# Reading a minibinder's interface with a receiver domain

The surface this binder covers runs from Ile18, Leu21, Ile22, Lys25 and Gln29 on one target helix, across a loop spanning Lys111 to Thr114, to Arg115 and Leu118 in the sequence below.

The target is a response regulator receiver domain-containing protein from Cytophagales, and the binder is an 86-residue minibinder that meets it with helices 2 and 3. All structures and outcomes here are computed rather than measured, so every effect on binding is a prediction.

Target sequence: MDSKAMTPTIMLVDDSSICNLIMRKGLSQLPISADIHDFTDPVYAFSQLTVLQPTLIFLDLNMPELDGWGFLERMRETDQHHRVIILTSSTSAIDRARCNEFSNILSYQTKPVTRSFLDSLPQFLQPRP

Starting binder: PMYAKRKFEEMFNLILKAGKESKNKEWGEYVIKVLEAIMKKYKKAETKEEVQELASNLFQLAVLELGEENPALIKRLKKILEEALQ

Backbone model:
């Protein structure tokens, strides 16, 4: 079996390069090897979905040009259902409730992330039997 | 942006000290590299909003990297951040 097919691919989509850097280093400390691709341009990130076929996308909501909801809507319009974790500063109940519109959102997480949350991620990266 | 800048610098110095005191040498070196990236952007920041965003980035780094070992520092940083965001 090709071990490359078992390696998760993670996309970090956040217009803050510093937020992406923080997340990349937090993820690198997990006991799993992941192929991490970070993007500050959500339009370009969207164009890469077909090539990367990510196991998981961390997606910010508040981004210029294409916000996280627009990113999710484009995914739905193109029949792309990659798993998404929202990672945002927004504590809005409206934003939280809006997650129900998208079946591929696994979780809504507010910044800052904790080590405890990141340590829980390997369980989410496993395919269901 | 002068008030926000003073608060940012207060947070930066507290985090820098904690990063240098880390018993995990690799962890401390990583924290310092992220702080250097933040400071590079800080030196170019022209608006209050830019400084406030960088202060939030400092807090995010601290929670992730220092939160388990130094919760008192996190509480102190949160208070300073709240002041910076006013």

Each mutant is made from, and compared with, the best design so far, called the template.

## 1. Q60V

Q: Binder Gln60, on helix 3, rests against the target's Lys111 and Pro112. What does valine do here?

A: Predicted affinity falls sharply, and no reliable complex emerges. Valine is probably too short to reach the loop, and it lacks glutamine's hydrogen-bonding amide. The template stays.

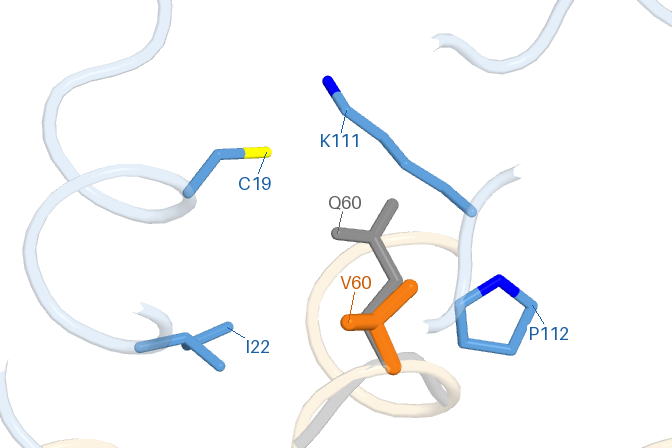
Q60V overlaid on the template's pose, with the old side chain gray, the new one orange, and target Cys19, Ile22, Lys111 and Pro112 blue. These views use one predicted model apiece and draw its polar contacts as dashes; the text goes by what most predictions agree on, which may be fewer bonds.

## 2. I38E/E53L

Q: Binder Ile38, on helix 2, packs against target Ile18, while Glu53, on helix 3, grazes target Ser16. What follows when the first gains a charge and the second loses one?

A: The mutant ranks far lower, and its placement is uncertain. A carboxylate against nonpolar Ile18 is a plausible cause, though the two edits cannot be separated.

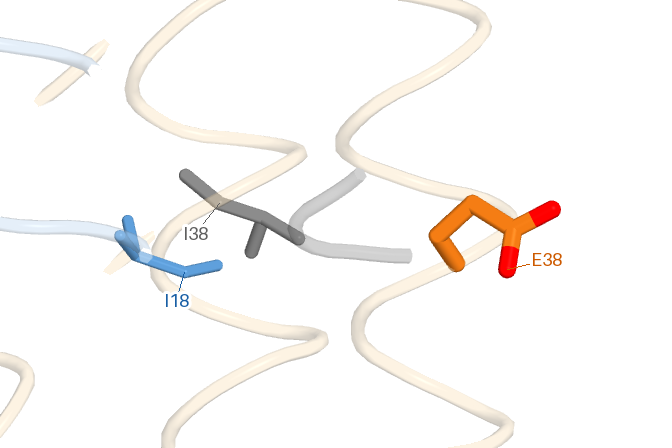
I38E overlaid on the template's pose beside target Ile18.

## 3. I38S/L61E

Q: Binder Ile38 meets target Ile18, and Leu61, on helix 3, meets target Ile22. How do serine and glutamate compare?

A: This is a much poorer predicted binder, with no settled pose. Both edits put polar groups against hydrophobic side chains, so either could be responsible.

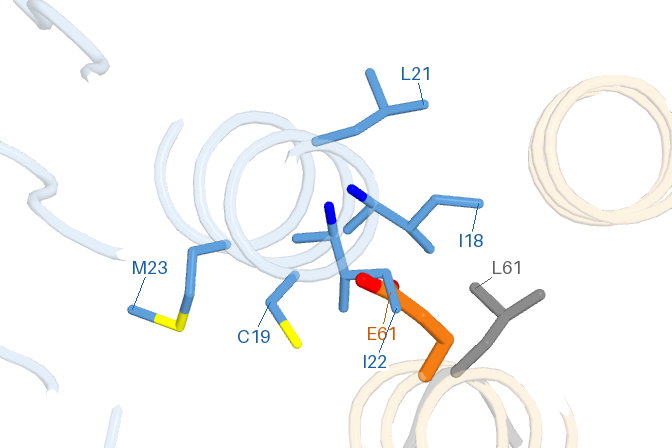
L61E on the template's pose, with target Ile18, Cys19, Leu21, Ile22 and Met23.

## 4. E65N/E68V

Q: On binder helix 3, Glu65 forms a salt bridge with target Arg115, and Glu68 leans on that arginine near the target's like-charged Asp119. What happens without the two acids?

A: The modelled interface deteriorates badly. Asn65 only brushes target Lys25, Val68 finds no lasting partner, and binder Leu64 leaves Arg115. Binder Glu26 and Trp27 gain contacts with target Lys25 and Gln29, respectively, but these apparently cannot offset the losses at the arginine.

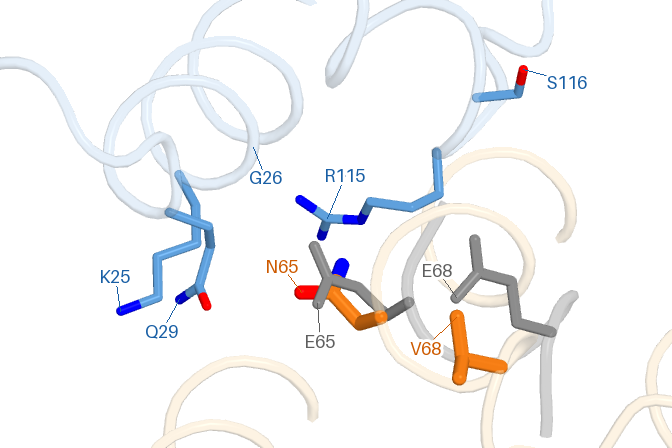
E65N/E68V with target Lys25, Gln29 and Arg115.

## 5. Y30W

Q: Binder Tyr30, on helix 2, lies against target Lys25. How does tryptophan fare in its place?

A: It is predicted to bind far more weakly and cannot be placed with confidence. The double ring may be too bulky for the space beside the target helix.

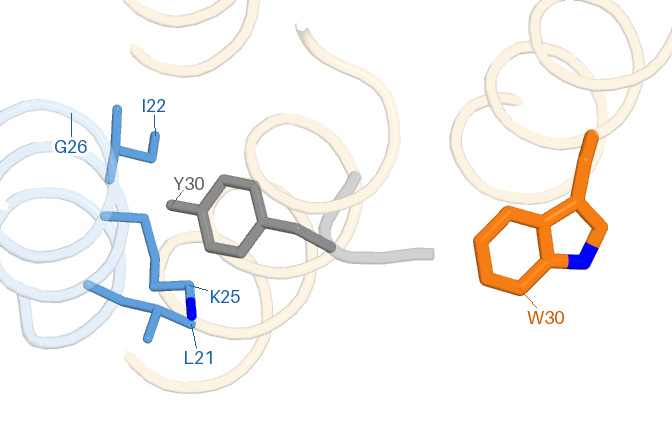
Y30W on the template's pose, with target Leu21, Ile22, Lys25 and Gly26.

## 6. V34Y/V63T

Q: Binder Val34, on helix 2, touches target Leu21, and Val63, on helix 3, touches target Pro112 and Thr114. What comes of tyrosine at the first and threonine at the second?

A: Predicted affinity drops steeply, leaving no trustworthy pose. Tyrosine may crowd the helix, or threonine's hydroxyl may sit poorly against the proline.

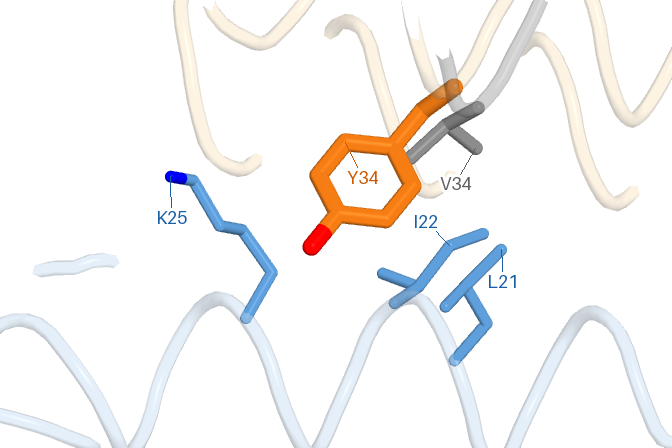
V34Y with target Leu21, Ile22 and Lys25.

## 7. E53Q/V63F

Q: Binder Glu53 skims target Ser16, and Val63 sits on target Pro112 and Thr114. What if the acid becomes an amide and the valine an aromatic residue?

A: The pair ranks far below the template, without a dependable complex. Phenylalanine could be too large to fit against the loop, although neither edit is tested alone.

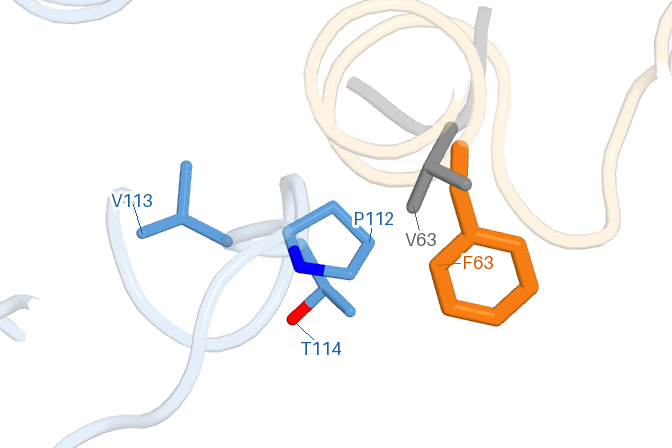
V63F on the template's pose, with target Pro112, Val113 and Thr114.

## 8. L64I

Q: Binder Leu64, on helix 3, reaches target Ile22, Arg115 and Leu118. What does its isomer do?

A: The mutant is predicted to bind more weakly. Ile64 keeps Leu118 and picks up target Val113, but loses Ile22 and Arg115. Both residues are hydrophobic, so branching nearer the backbone probably spoils the fit.

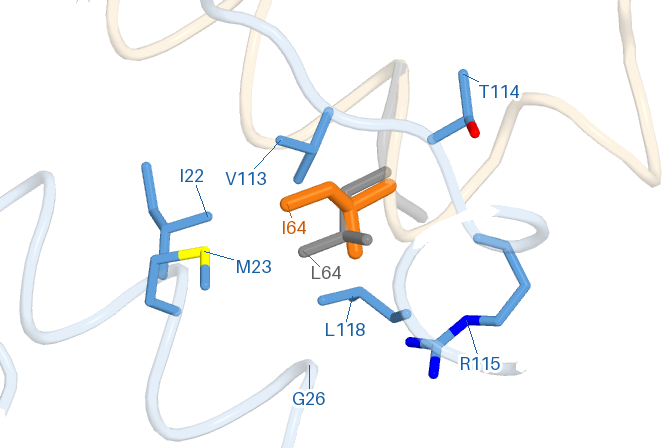
L64I with target Ile22, Val113, Arg115 and Leu118.

## 9. L61F

Q: Binder Leu61 packs against target Ile22. What is the effect of phenylalanine there?

A: Predicted affinity falls a long way, and the pose becomes uncertain. The side chain is still nonpolar, which suggests a problem of size or shape.

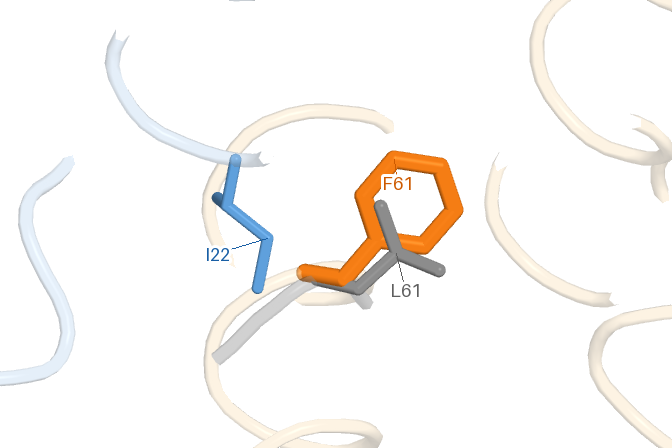
L61F beside target Ile22.

## 10. W27A

Q: Binder Trp27, on helix 2, makes only glancing contact with target Gln29. What happens when it is cut back to alanine?

A: The mutant is predicted to bind much more tightly and becomes the template. Ala27 has no stable target contact. Binder Gln60, however, trades target Lys111 for Ile22 and hydrogen-bonds to the backbone of target Val113, while binder Leu64 leaves Ile22 and Arg115. Removing the bulky ring may let the helices settle differently.

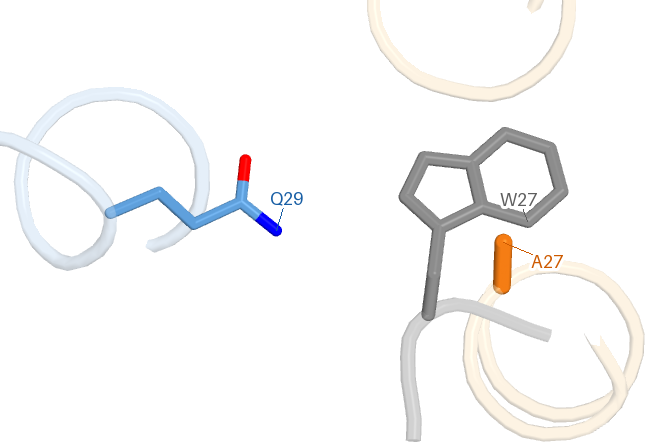
W27A beside target Gln29.

## 11. N57Y

Q: In this template, binder Asn57, on helix 3, hydrogen-bonds to target Ser16 and rests on Ile18. How does tyrosine compare?

A: It ranks far lower. Tyr57 keeps both interactions and adds packing against target Ser16 and Cys19, but binder Leu61, Val63 and Leu64 lose target Ile22, Pro112 and Thr114, respectively. The ring seems to prop helix 3 away from the surface.

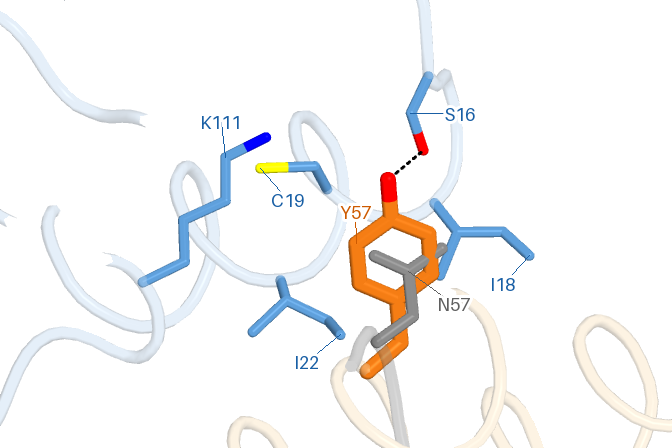
N57Y with target Ser16, Ile18, Cys19 and Ile22.

## 12. V34A/A37T

Q: On binder helix 2, Val34 now covers target Leu21 and Ile22, and Ala37 just reaches target Ile18. What if the first shrinks and the second grows?

A: The result is a poorer predicted binder. Ala34 loses steady contact, and Thr37 merely grazes Leu21. Binder Leu64 regains Ile22, but Gln60 gives up its hydrogen bond to target Val113. The missing valine packing is a likely, though not isolated, cause.

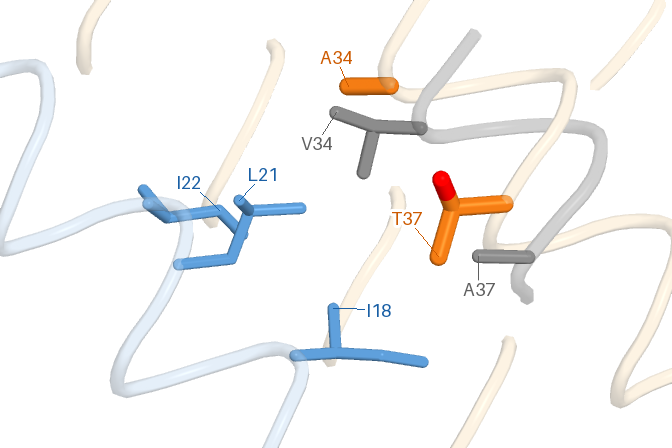
V34A/A37T with target Ile18, Leu21 and Ile22.

## 13. K41A/S56D

Q: Binder Lys41, on helix 2, lies against target Ile18, while Ser56, on helix 3, has no regular target partner. What do alanine and aspartate bring?

A: Predicted affinity rises, and both edits join the template. Asp56 hydrogen-bonds to target Ser89, and Ala41 scarcely meets Ile18. Binder Gln60 and Leu64 lose packing against target Ile22 and Val113, respectively. The gain could come from the new bond, from removing a charge beside Ile18, or from both.

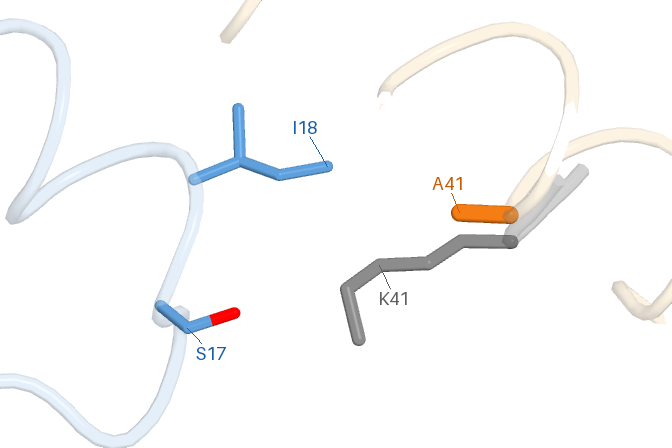
K41A with target Ser17 and Ile18.

## 14. I32K/L64I

Q: Binder Ile32, on helix 2, makes no sustained target contact, and Leu64 now touches target Thr114 and Leu118. How do lysine and isoleucine fare?

A: The modelled interface deteriorates greatly. Ile64 holds only Leu118, and Lys32 stays off the target. L64I was already unfavorable in an earlier template; Lys32 might also disturb the binder's own fold, which these contacts cannot show.

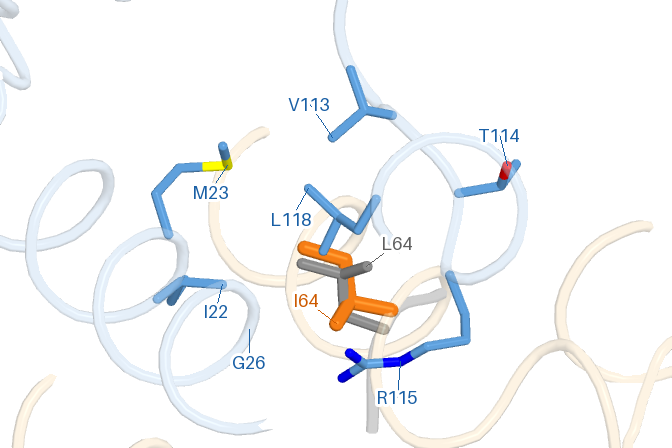
L64I with target Ile22, Thr114 and Leu118.

## 15. Y30D/N57S

Q: Binder Tyr30 lies on target Lys25 and hydrogen-bonds to the Leu21 backbone, while binder Asn57 engages target Ser16 and Ile18. What do two smaller polar residues do?

A: Predicted affinity is about unchanged, and the template stays. Asp30 keeps Lys25 and hydrogen-bonds to target Gln29, whereas Ser57 only skims target Ile18 and Ile22. Binder Asp56 loses its bond to target Ser89, but binder Glu53 moves clear of the target's like-charged Asp14 and Asp15. Gains and losses may cancel.

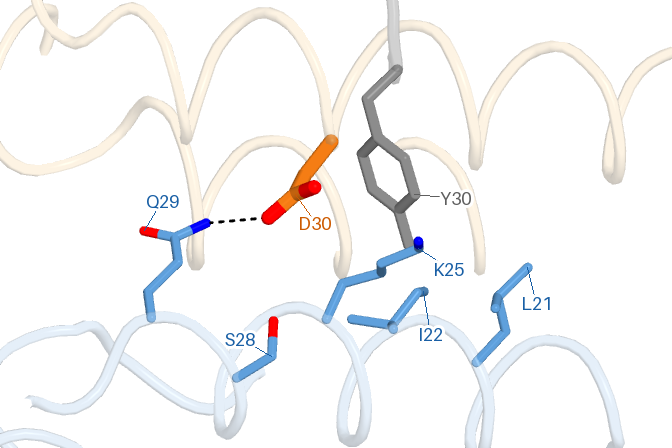
Y30D with target Leu21, Lys25 and Gln29.

## 16. K33E

Q: Binder Lys33, on helix 2, has no consistent contact with the target. What does reversing its charge do?

A: The mutant ranks about level with the template and is not kept. Glu33 forms a salt bridge with target Lys25, while binder Tyr30 trades its bond to target Leu21 for one to Ser28. An exposed salt bridge may add little, since water already solvates both charges well.

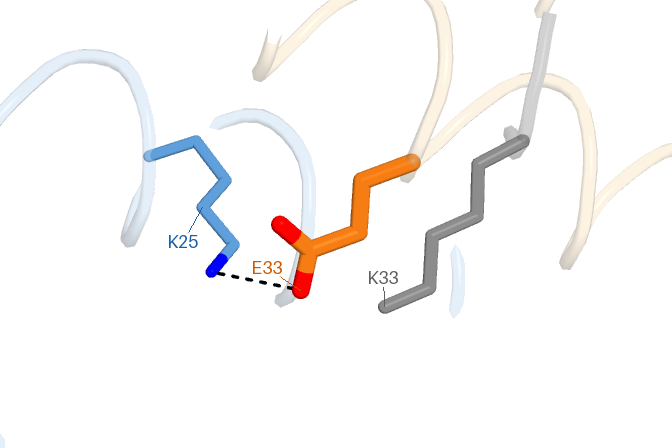
K33E beside target Lys25.

## 17. I38F/N57V

Q: Binder Ile38 and Asn57 both touch target Ile18, and Asn57 also bonds to target Ser16. What follows with phenylalanine and valine?

A: Predicted affinity falls. Phe38 reaches target Ile18 and Ile22, and Val57 meets Ile18 and Cys19, but the Ser16 bond is gone and binder Val34 loses Ile22. The ring may displace existing packing more than it adds to it.

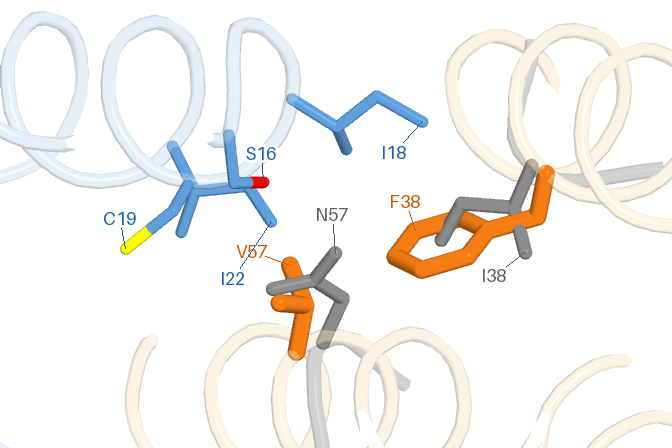
I38F/N57V with target Ser16, Ile18, Cys19 and Ile22.

## 18. Y30I/K33E

Q: Binder Tyr30 contacts target Lys25 and the Leu21 backbone, while Lys33 has no steady partner. What happens when isoleucine at 30 accompanies the charge reversal?

A: The modelled interface improves, and this mutant becomes the template. Ile30 packs against target Lys25 and Gln29, and Glu33 pairs with Lys25. Binder Gln60 and Leu64 regain target Lys111 and Val113, though Val34 loses target Ile22. Since K33E alone changes little, Y30I appears to make the difference, perhaps through a more compact fit. Whether it needs Glu33 is untested.

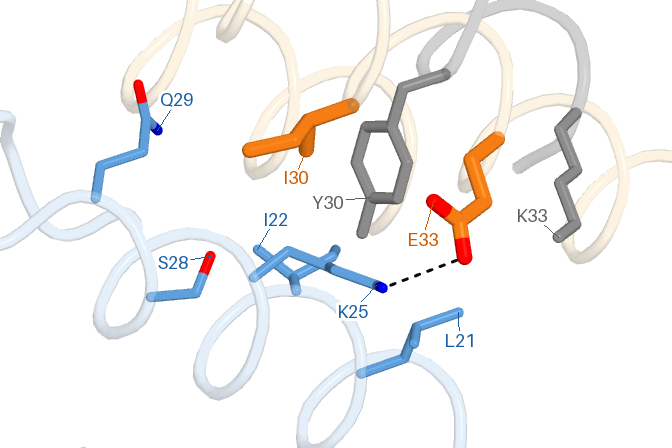
Y30I/K33E with target Leu21, Lys25 and Gln29.

## 19. I38L/F59L

Q: Binder Ile38 rests on target Ile18, and Phe59, on helix 3, on target Pro112. How does leucine serve at both?

A: Predicted binding is much the same, so the template stands. Leu38 still covers Ile18, while Leu59 hardly reaches Pro112. This suggests that position 38 accepts a similar aliphatic residue and that the ring at 59 is not essential.

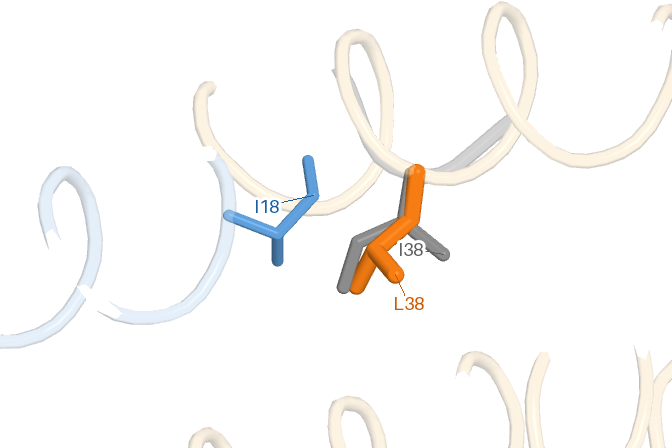
I38L beside target Ile18.

## What this target wants from a binder

The best design is mutant 18, which carries W27A/Y30I/K33E/K41A/S56D. It ranks far higher than the start, and its interface is predicted with confidence.

Final binder: PMYAKRKFEEMFNLILKAGKESKNKEAGEIVIEVLEAIMKAYKKAETKEEVQELADNLFQLAVLELGEENPALIKRLKKILEEALQ

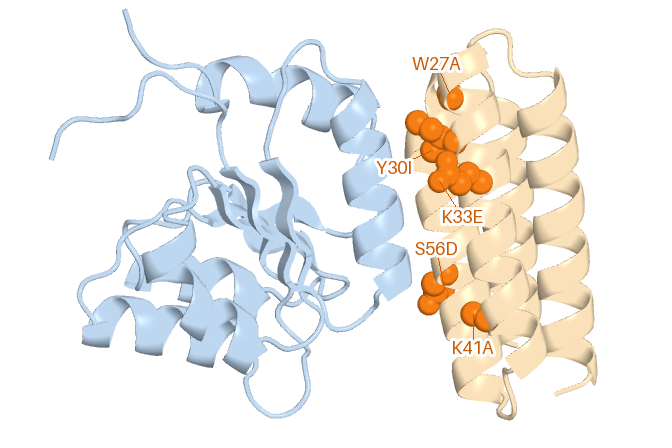
The final complex, with the target pale blue, the binder pale orange and side chains that differ from the start as orange spheres.

Along the target helix, the predictions favor medium-sized aliphatic side chains: binder Ile30 against Lys25 and Gln29, Val34 against Leu21, and isoleucine or leucine at 38 against Ile18. Leucine is also preferred at binder position 61, although it is not among the final contacts.

At the target loop and the helix after it, they favor binder Gln60 and Val63 around Pro112, and leucine over isoleucine at 64, reaching Leu118. The binder's acidic pair, Glu65 and Glu68, suits target Arg115. Binder Glu33 complements target Lys25 but brings no clear gain alone. Alanine is strongly favored over tryptophan at binder position 27, and Ala41 with Asp56 helps as a pair.

The predictions argue against larger rings at binder positions 30, 57 and 61. Less certainly, because those edits come in pairs, they also disfavor aromatics at 34, 38 and 63, alanine at 34, and polar residues at 38 and 61. Overall, they favor compact nonpolar side chains at the center of the interface and acids facing the target's basic rim.